# Nanobody substitutions against a DUF5655 domain-containing protein

Target, a DUF5655 domain-containing protein: MSDAREWTVEDHLTGAAPEHVALCRRVEELLLGMGDVHRSVSRTTITFVGTRRGFAGARPTSRGVRGYLDLTRTLPDDPRVTNVSPYTARLFVHQYLLRDETDLDDTFVGWLREAHAVGQGAHLRRPADPGARP

Starting nanobody, numbered sequentially rather than by an antibody scheme: QLQLQESGPGLVKPSETLSLTCTVSGGSIINEFAFWSWIRQPPGKGLEWIGHIHYSGIPLYNPSLKNRVTISVDTSKNQFSLKLSSVTAADTAVYYCARVDVGFHDIDSRGQGTLVTVSS

All structures and binding outcomes here are computational predictions, and none comes from an assay.

## Design 1: Ala34→Tyr

Does the Ala34→Tyr variant still hold onto the target as well as the starting nanobody?

Result: No, it is predicted to hold on less well. Ala34, in the binder's CDR1 loop, has no steady contact with the target, and the variant cannot be placed reliably, so contacts do not explain the loss. A tyrosine ring may be too large for a site that holds only a methyl group. The starting sequence remains the working design.

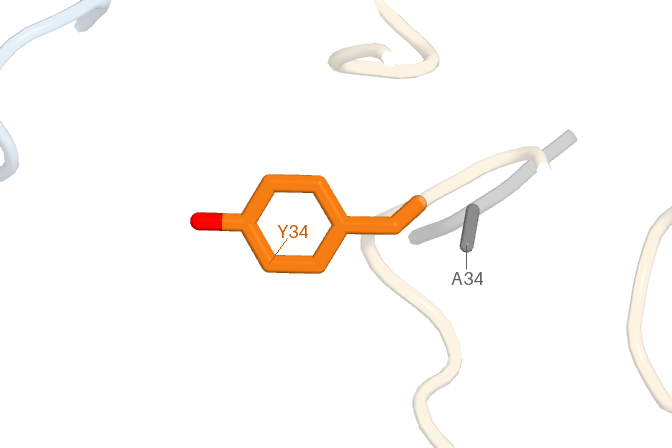
Ala34→Tyr, with the old side chain gray and the new one orange; target residues, blue in close-ups, are too distant to appear here. These views use one predicted model apiece and draw its polar contacts as dashes; the text counts only contacts that most of the models share.

## Design 2: Glu32→Arg and Asp106→Gly

Up, down or flat: how do Glu32→Arg and Asp106→Gly together affect predicted binding?

Result: Down. In the working design, Glu32 in CDR1 forms a salt bridge with target Arg53, and Asp106 in CDR3 forms another with target Arg59. The variant's position is uncertain, but it lacks both acids and could bring a positive charge toward Arg53. Lost charge pairing is the likely cause, although the cost cannot be divided between the substitutions. Neither is kept.

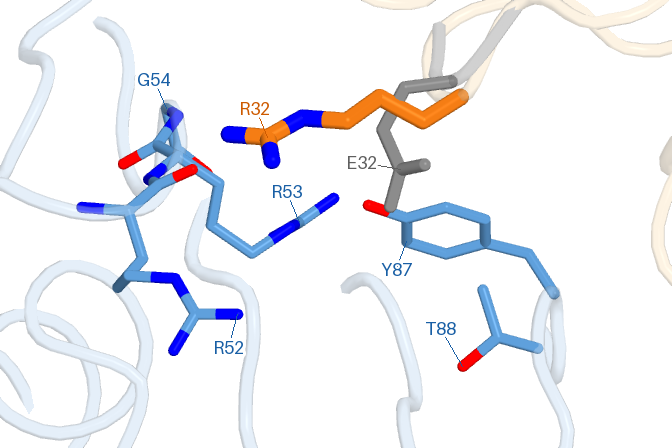
Glu32→Arg, overlaid on the earlier pose, with target Arg52, Arg53, Gly54, Tyr87 and Thr88.

## Design 3: Phe33→Tyr

Does Phe33→Tyr reduce binding to the target?

Result: No, it increases predicted binding. Phe33, in the binder's CDR1, only grazes target Arg53 and Gly54. Tyrosine keeps the aromatic ring and adds a hydroxyl, and the new residue forms a hydrogen bond to the backbone of Gly54. This probably anchors a loose contact with the target loop at little cost in space. Tyr33 joins the working design.

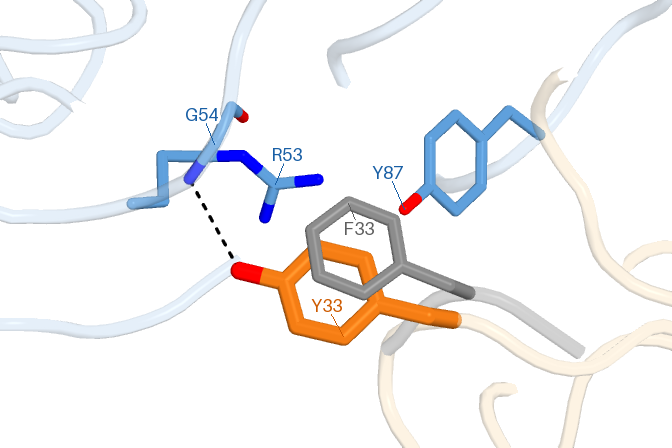
Phe33→Tyr, with target Arg53, Gly54 and Tyr87.

## Design 4: Val102→Asn

Does Val102→Asn hurt or help predicted binding?

Result: It hurts badly. Val102, in the binder's CDR3, rests against Tyr87 and Val93 on the target's strands. Asparagine is not much larger, but its amide needs hydrogen-bond partners that a ring face and a valine supply poorly. The variant has no dependable placement, so this polarity mismatch is an inference. Val102 stays.

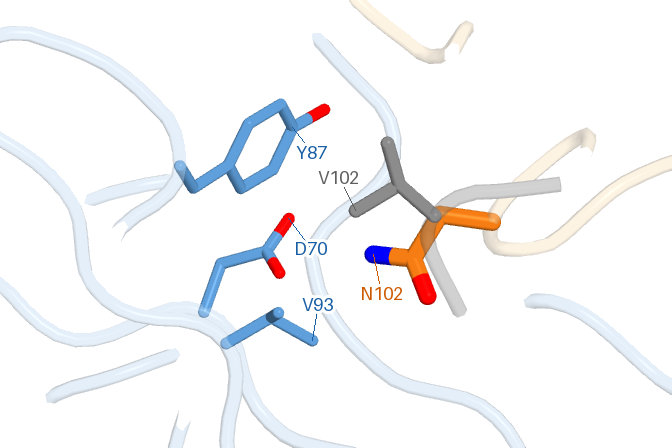
Val102→Asn, overlaid on the earlier pose, with target Asp70, Tyr87 and Val93.

## Design 5: Tyr55→Glu

What effect does Tyr55→Glu have on how well the binder recognises the target?

Result: Predicted recognition suffers greatly. Tyr55, in the binder's CDR2, makes no consistent target contact, and the variant's binding position is unresolved, so the contacts leave this loss unexplained. The ring may support the loop's shape, or a negative charge may be unwelcome here. The working design keeps Tyr55.

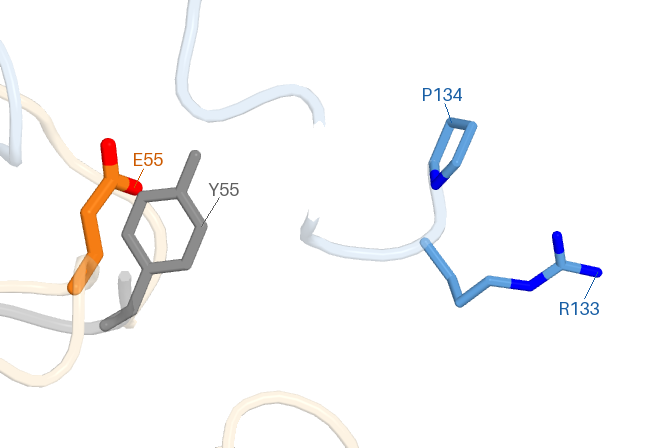
Tyr55→Glu, with target Arg133 and Pro134.

## Design 6: Tyr55→Asp and Ser56→Met

Is the variant with Tyr55→Asp and Ser56→Met a stronger binder than the working design?

Result: No, it is predicted to be far weaker. Of these CDR2 neighbours, Tyr55 has no steady partner and Ser56 just brushes target Tyr87 and Thr88. No reliable complex emerges for the variant. As in design 5, an acid replaces the ring at position 55, which suggests a shared cause, though the longer methionine may also contribute. Both substitutions are dropped.

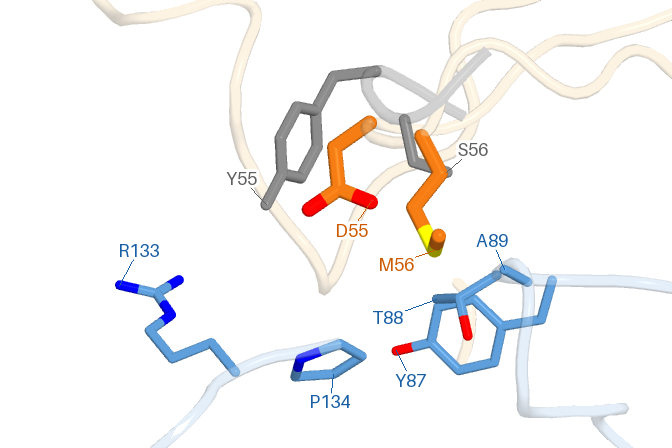
Tyr55→Asp and Ser56→Met, overlaid on the earlier pose, with target Tyr87, Thr88, Ala89, Arg133 and Pro134.

## Design 7: His54→Phe and Ile58→Lys

With His54→Phe and Ile58→Lys, does the binder still hold onto the target as well as before?

Result: No, its predicted hold is much poorer. In the working design's CDR2, His54 lies against target Tyr87 and Ile58 against target Thr88. Phenylalanine keeps a ring but loses histidine's polar nitrogens, while lysine replaces a branched hydrophobic group with a flexible, charged one. Either could spoil the fit, and the new contacts are too uncertain to tell. Neither is carried forward.

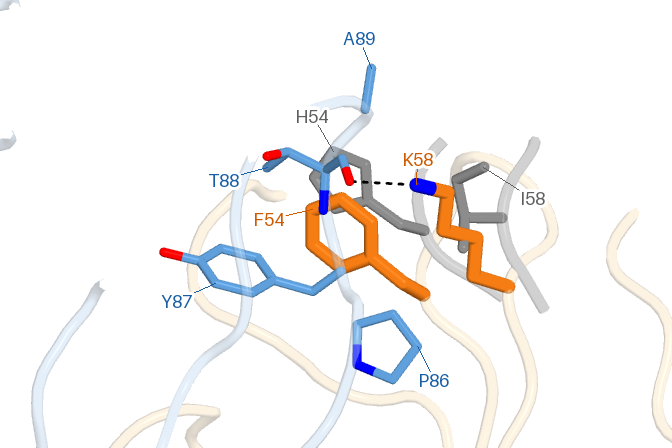
His54→Phe and Ile58→Lys, with target Pro86, Tyr87, Thr88 and Ala89.

## Design 8: Ser56→Asn and Val102→Trp

Does predicted binding go up, go down or stay flat with Ser56→Asn and Val102→Trp?

Result: Down, sharply. Binder Ser56 only skims target Tyr87 and Thr88, whereas Val102 fits against target Tyr87 and Val93. Tryptophan is hydrophobic but much larger than valine, so crowding is plausible. That reading is tentative, because the variant cannot be positioned with confidence and Asn56 is not tested alone. The working design is unchanged.

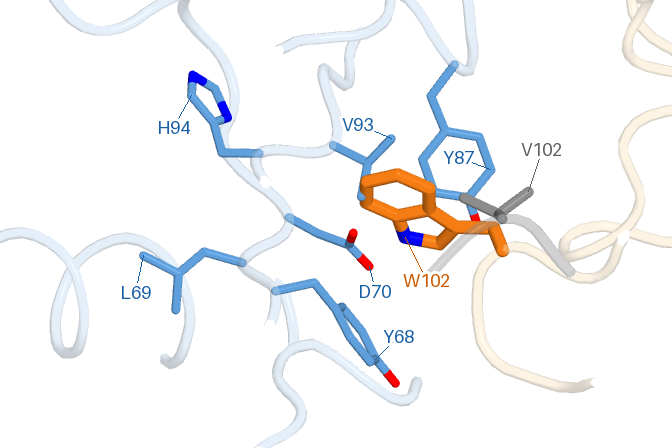
Val102→Trp, overlaid on the earlier pose, with target Tyr68, Asp70, Tyr87 and Val93.

## Design 9: Phe104→Val

Does Phe104→Val reduce binding to the target?

Result: Yes, it reduces predicted binding. Phe104, in the binder's CDR3, covers a broad target patch formed by Thr45, Arg59, Arg66, Gly67 and Tyr68. Valine's contacts cannot be assigned reliably, but its short, branched side chain probably cannot span the same surface as a flat ring. Hydrophobic character alone seems insufficient here, and Phe104 stays.

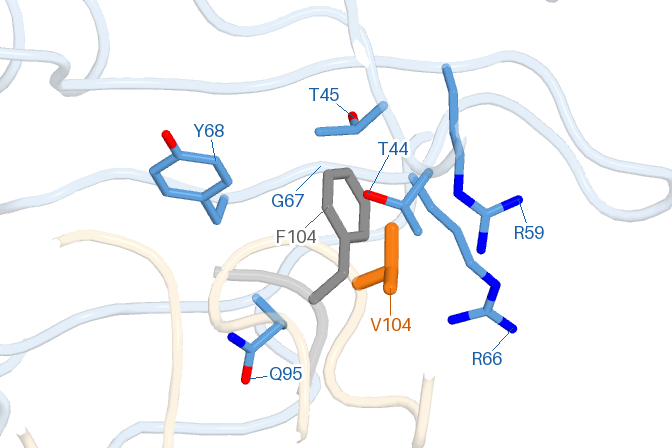
Phe104→Val, with target Thr45, Arg59, Arg66, Gly67 and Tyr68.

## Design 10: Val102→Glu and Phe104→Tyr

Do Val102→Glu and Phe104→Tyr together hurt or help predicted binding?

Result: They hurt severely. Glutamate puts a charge where binder Val102 meets target Tyr87 and Val93, and tyrosine adds a hydroxyl to the ring that covers the patch around target Gly67. The variant has no trustworthy pose. The cost of burying a charge would fit with design 4, but the hydroxyl's effect cannot be separated out. Both substitutions are set aside.

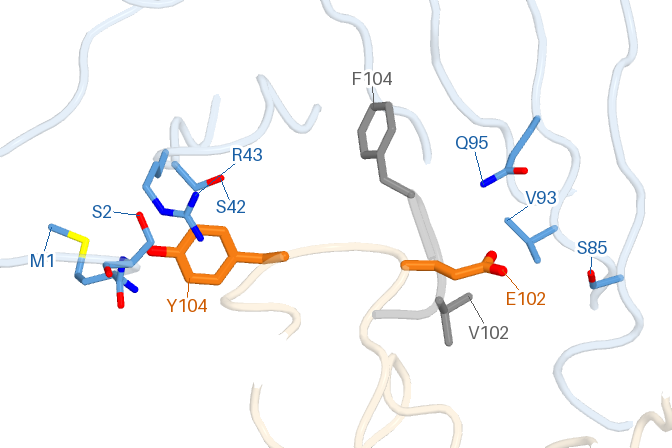
Val102→Glu and Phe104→Tyr, overlaid on the earlier pose, with target residues including Ser42, Arg43, Ser85, Val93 and Gln95.

## Design 11: His54→Arg

How does His54→Arg affect the binder's recognition of the target?

Result: Modelled recognition suffers heavily. The substitution removes the compact CDR2 ring that leans on target Tyr87, and where the arginine settles is unclear. Arginine can interact well with aromatic rings, but its length and charge may not suit this site. Together with design 7, this suggests a preference for histidine's size and polarity. His54 is retained.

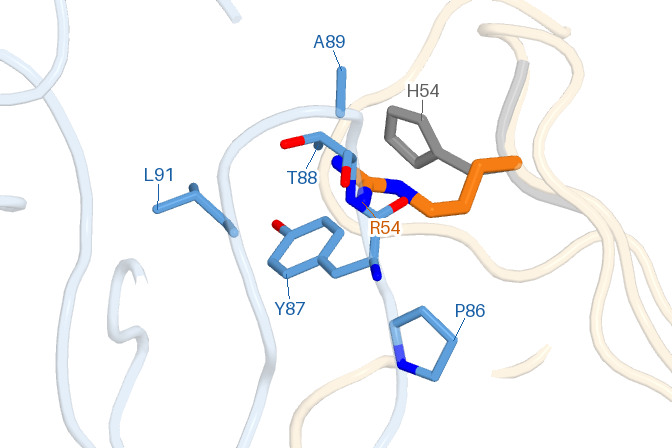
His54→Arg, overlaid on the earlier pose, with target Pro86, Tyr87, Thr88, Ala89 and Leu91.

## Design 12: Ile58→Gly and Gly103→Ala

Do Ile58→Gly and Gly103→Ala make a stronger binder than the working design?

Result: No, the prediction is for a far weaker one. Glycine at binder position 58 removes the side chain that meets target Thr88. In CDR3, Gly103 makes a backbone hydrogen bond to target Gln95, and an added methyl could crowd that contact or restrict the loop's shape. With no reliable placement for the variant, either explanation remains possible. Neither substitution is kept.

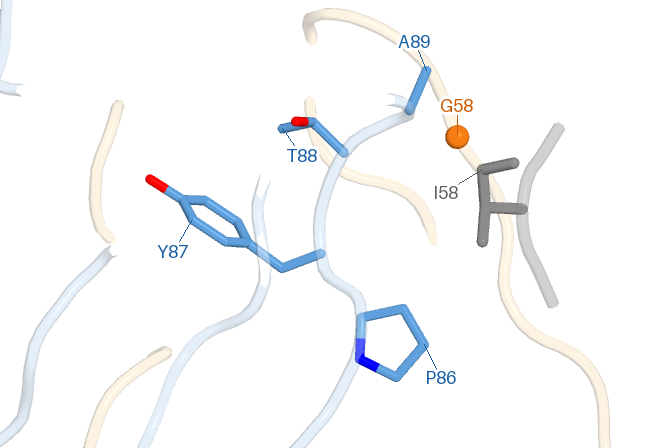
Ile58→Gly, with target Pro86, Tyr87, Thr88 and Ala89.

## Design 13: Glu32→Trp

Does the Glu32→Trp variant hold onto the target as well as the working design?

Result: No, it is expected to hold on less well. In the working design, Glu32 has both a salt bridge to target Arg53 and a backbone hydrogen bond to target Tyr87. Tryptophan's contacts are uncertain, but a neutral ring cannot supply the charge pairing, which probably accounts for the decline. Glu32 stays.

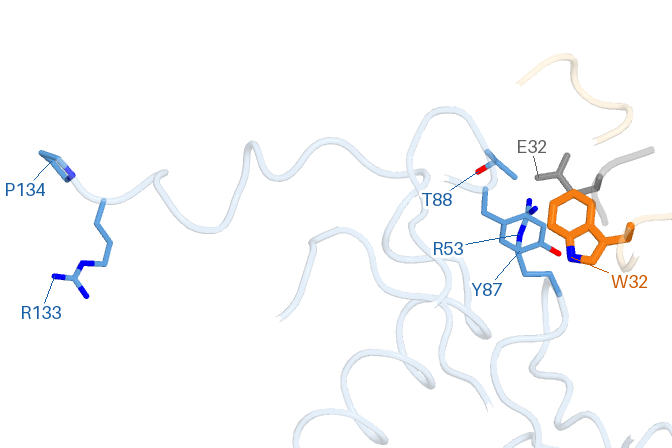
Glu32→Trp, with target Arg53, Tyr87, Thr88, Arg133 and Pro134.

## Design 14: Glu32→Phe

Up, down or flat: how does Glu32→Phe affect predicted binding?

Result: Down. The binder's new ring settles against target Arg53, Tyr87 and Thr88, and binder Phe104 gains a backbone hydrogen bond to target Arg66. However, the salt bridge to Arg53 and the backbone hydrogen bond to Tyr87 are gone. The new contacts apparently do not repay that loss, in line with the other designs that remove this acid. The working design keeps Glu32.

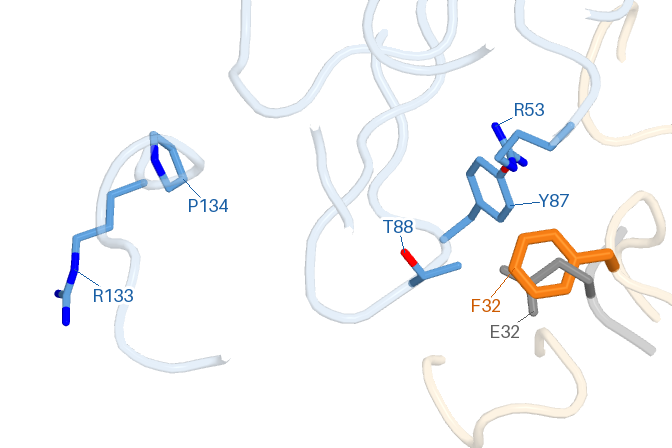
Glu32→Phe, with target Arg53, Tyr87, Thr88, Arg133 and Pro134.

## Design 15: Pro59→Ala and His105→Gln

Do Pro59→Ala and His105→Gln reduce binding to the target?

Result: No, they greatly increase predicted binding. In the binder's CDR3, His105 rests against target Gln95. Glutamine preserves that contact and adds a hydrogen bond to target Ser85, a good match for its flexible amide. Elsewhere, binder Glu32 now also packs against target Arg53.

Binder position 59, in CDR2, has no steady target contact as either proline or alanine, though removing proline may let the backbone relax. The new hydrogen bond is the more visible explanation, but neither substitution is tested alone, so the credit belongs to the pair. Both are kept.

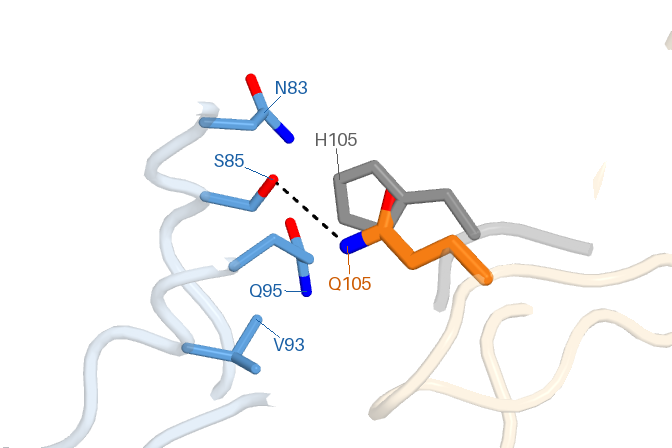
His105→Gln, with target Asn83, Ser85, Val93 and Gln95.

## The final design: Phe33→Tyr, Pro59→Ala and His105→Gln

Design 15 is the best of the series, and it is predicted to bind far better than the starting nanobody, with a confidently modelled interface.

Final sequence: QLQLQESGPGLVKPSETLSLTCTVSGGSIINEYAFWSWIRQPPGKGLEWIGHIHYSGIALYNPSLKNRVTISVDTSKNQFSLKLSSVTAADTAVYYCARVDVGFQDIDSRGQGTLVTVSS

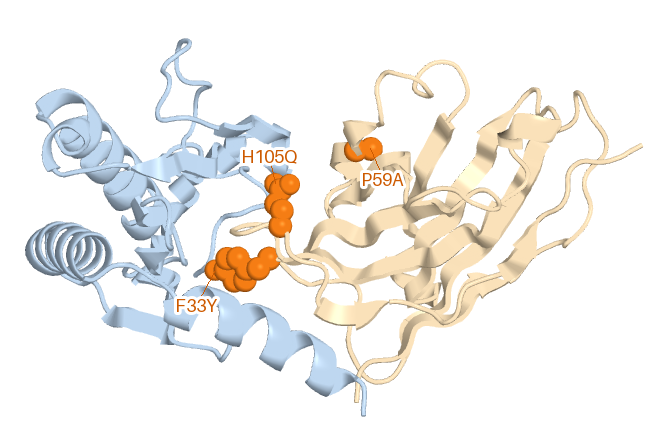
The whole final complex, with the target pale blue, the binder pale orange and the side chains that differ from the start as orange spheres.

## What this target wants from a binder

The predictions favor close packing around target Tyr87. Binder Phe35 and Val102 meet both Tyr87 and Val93, His54 lies against Tyr87, Ile58 runs along target Pro86 to Ala89, and Leu60 touches Pro86. Position 102 appears to need a small hydrophobic side chain and position 54 a compact polar ring. On the patch around target Gly67, the broad ring of binder Phe104 is preferred to valine.

They also favor polar partners around this packing: acids at binder positions 32 and 106 for target Arg53 and Arg59, Tyr33 for the backbone of target Gly54, and Gly103 for target Gln95. Binder Gln105, which reaches target Ser85, is favored together with Ala59. Support for binder positions 58, 59, 103, 105 and 106 comes only from paired substitutions, and for Phe35 and Leu60 only from modelled contacts.

The predictions argue against trading the binder's salt-bridging acids away, placing polar or bulky groups at 102, shrinking the ring at 104 or putting arginine at 54. They also disfavor an acid in place of binder Tyr55, even though that residue makes no steady contact with the target.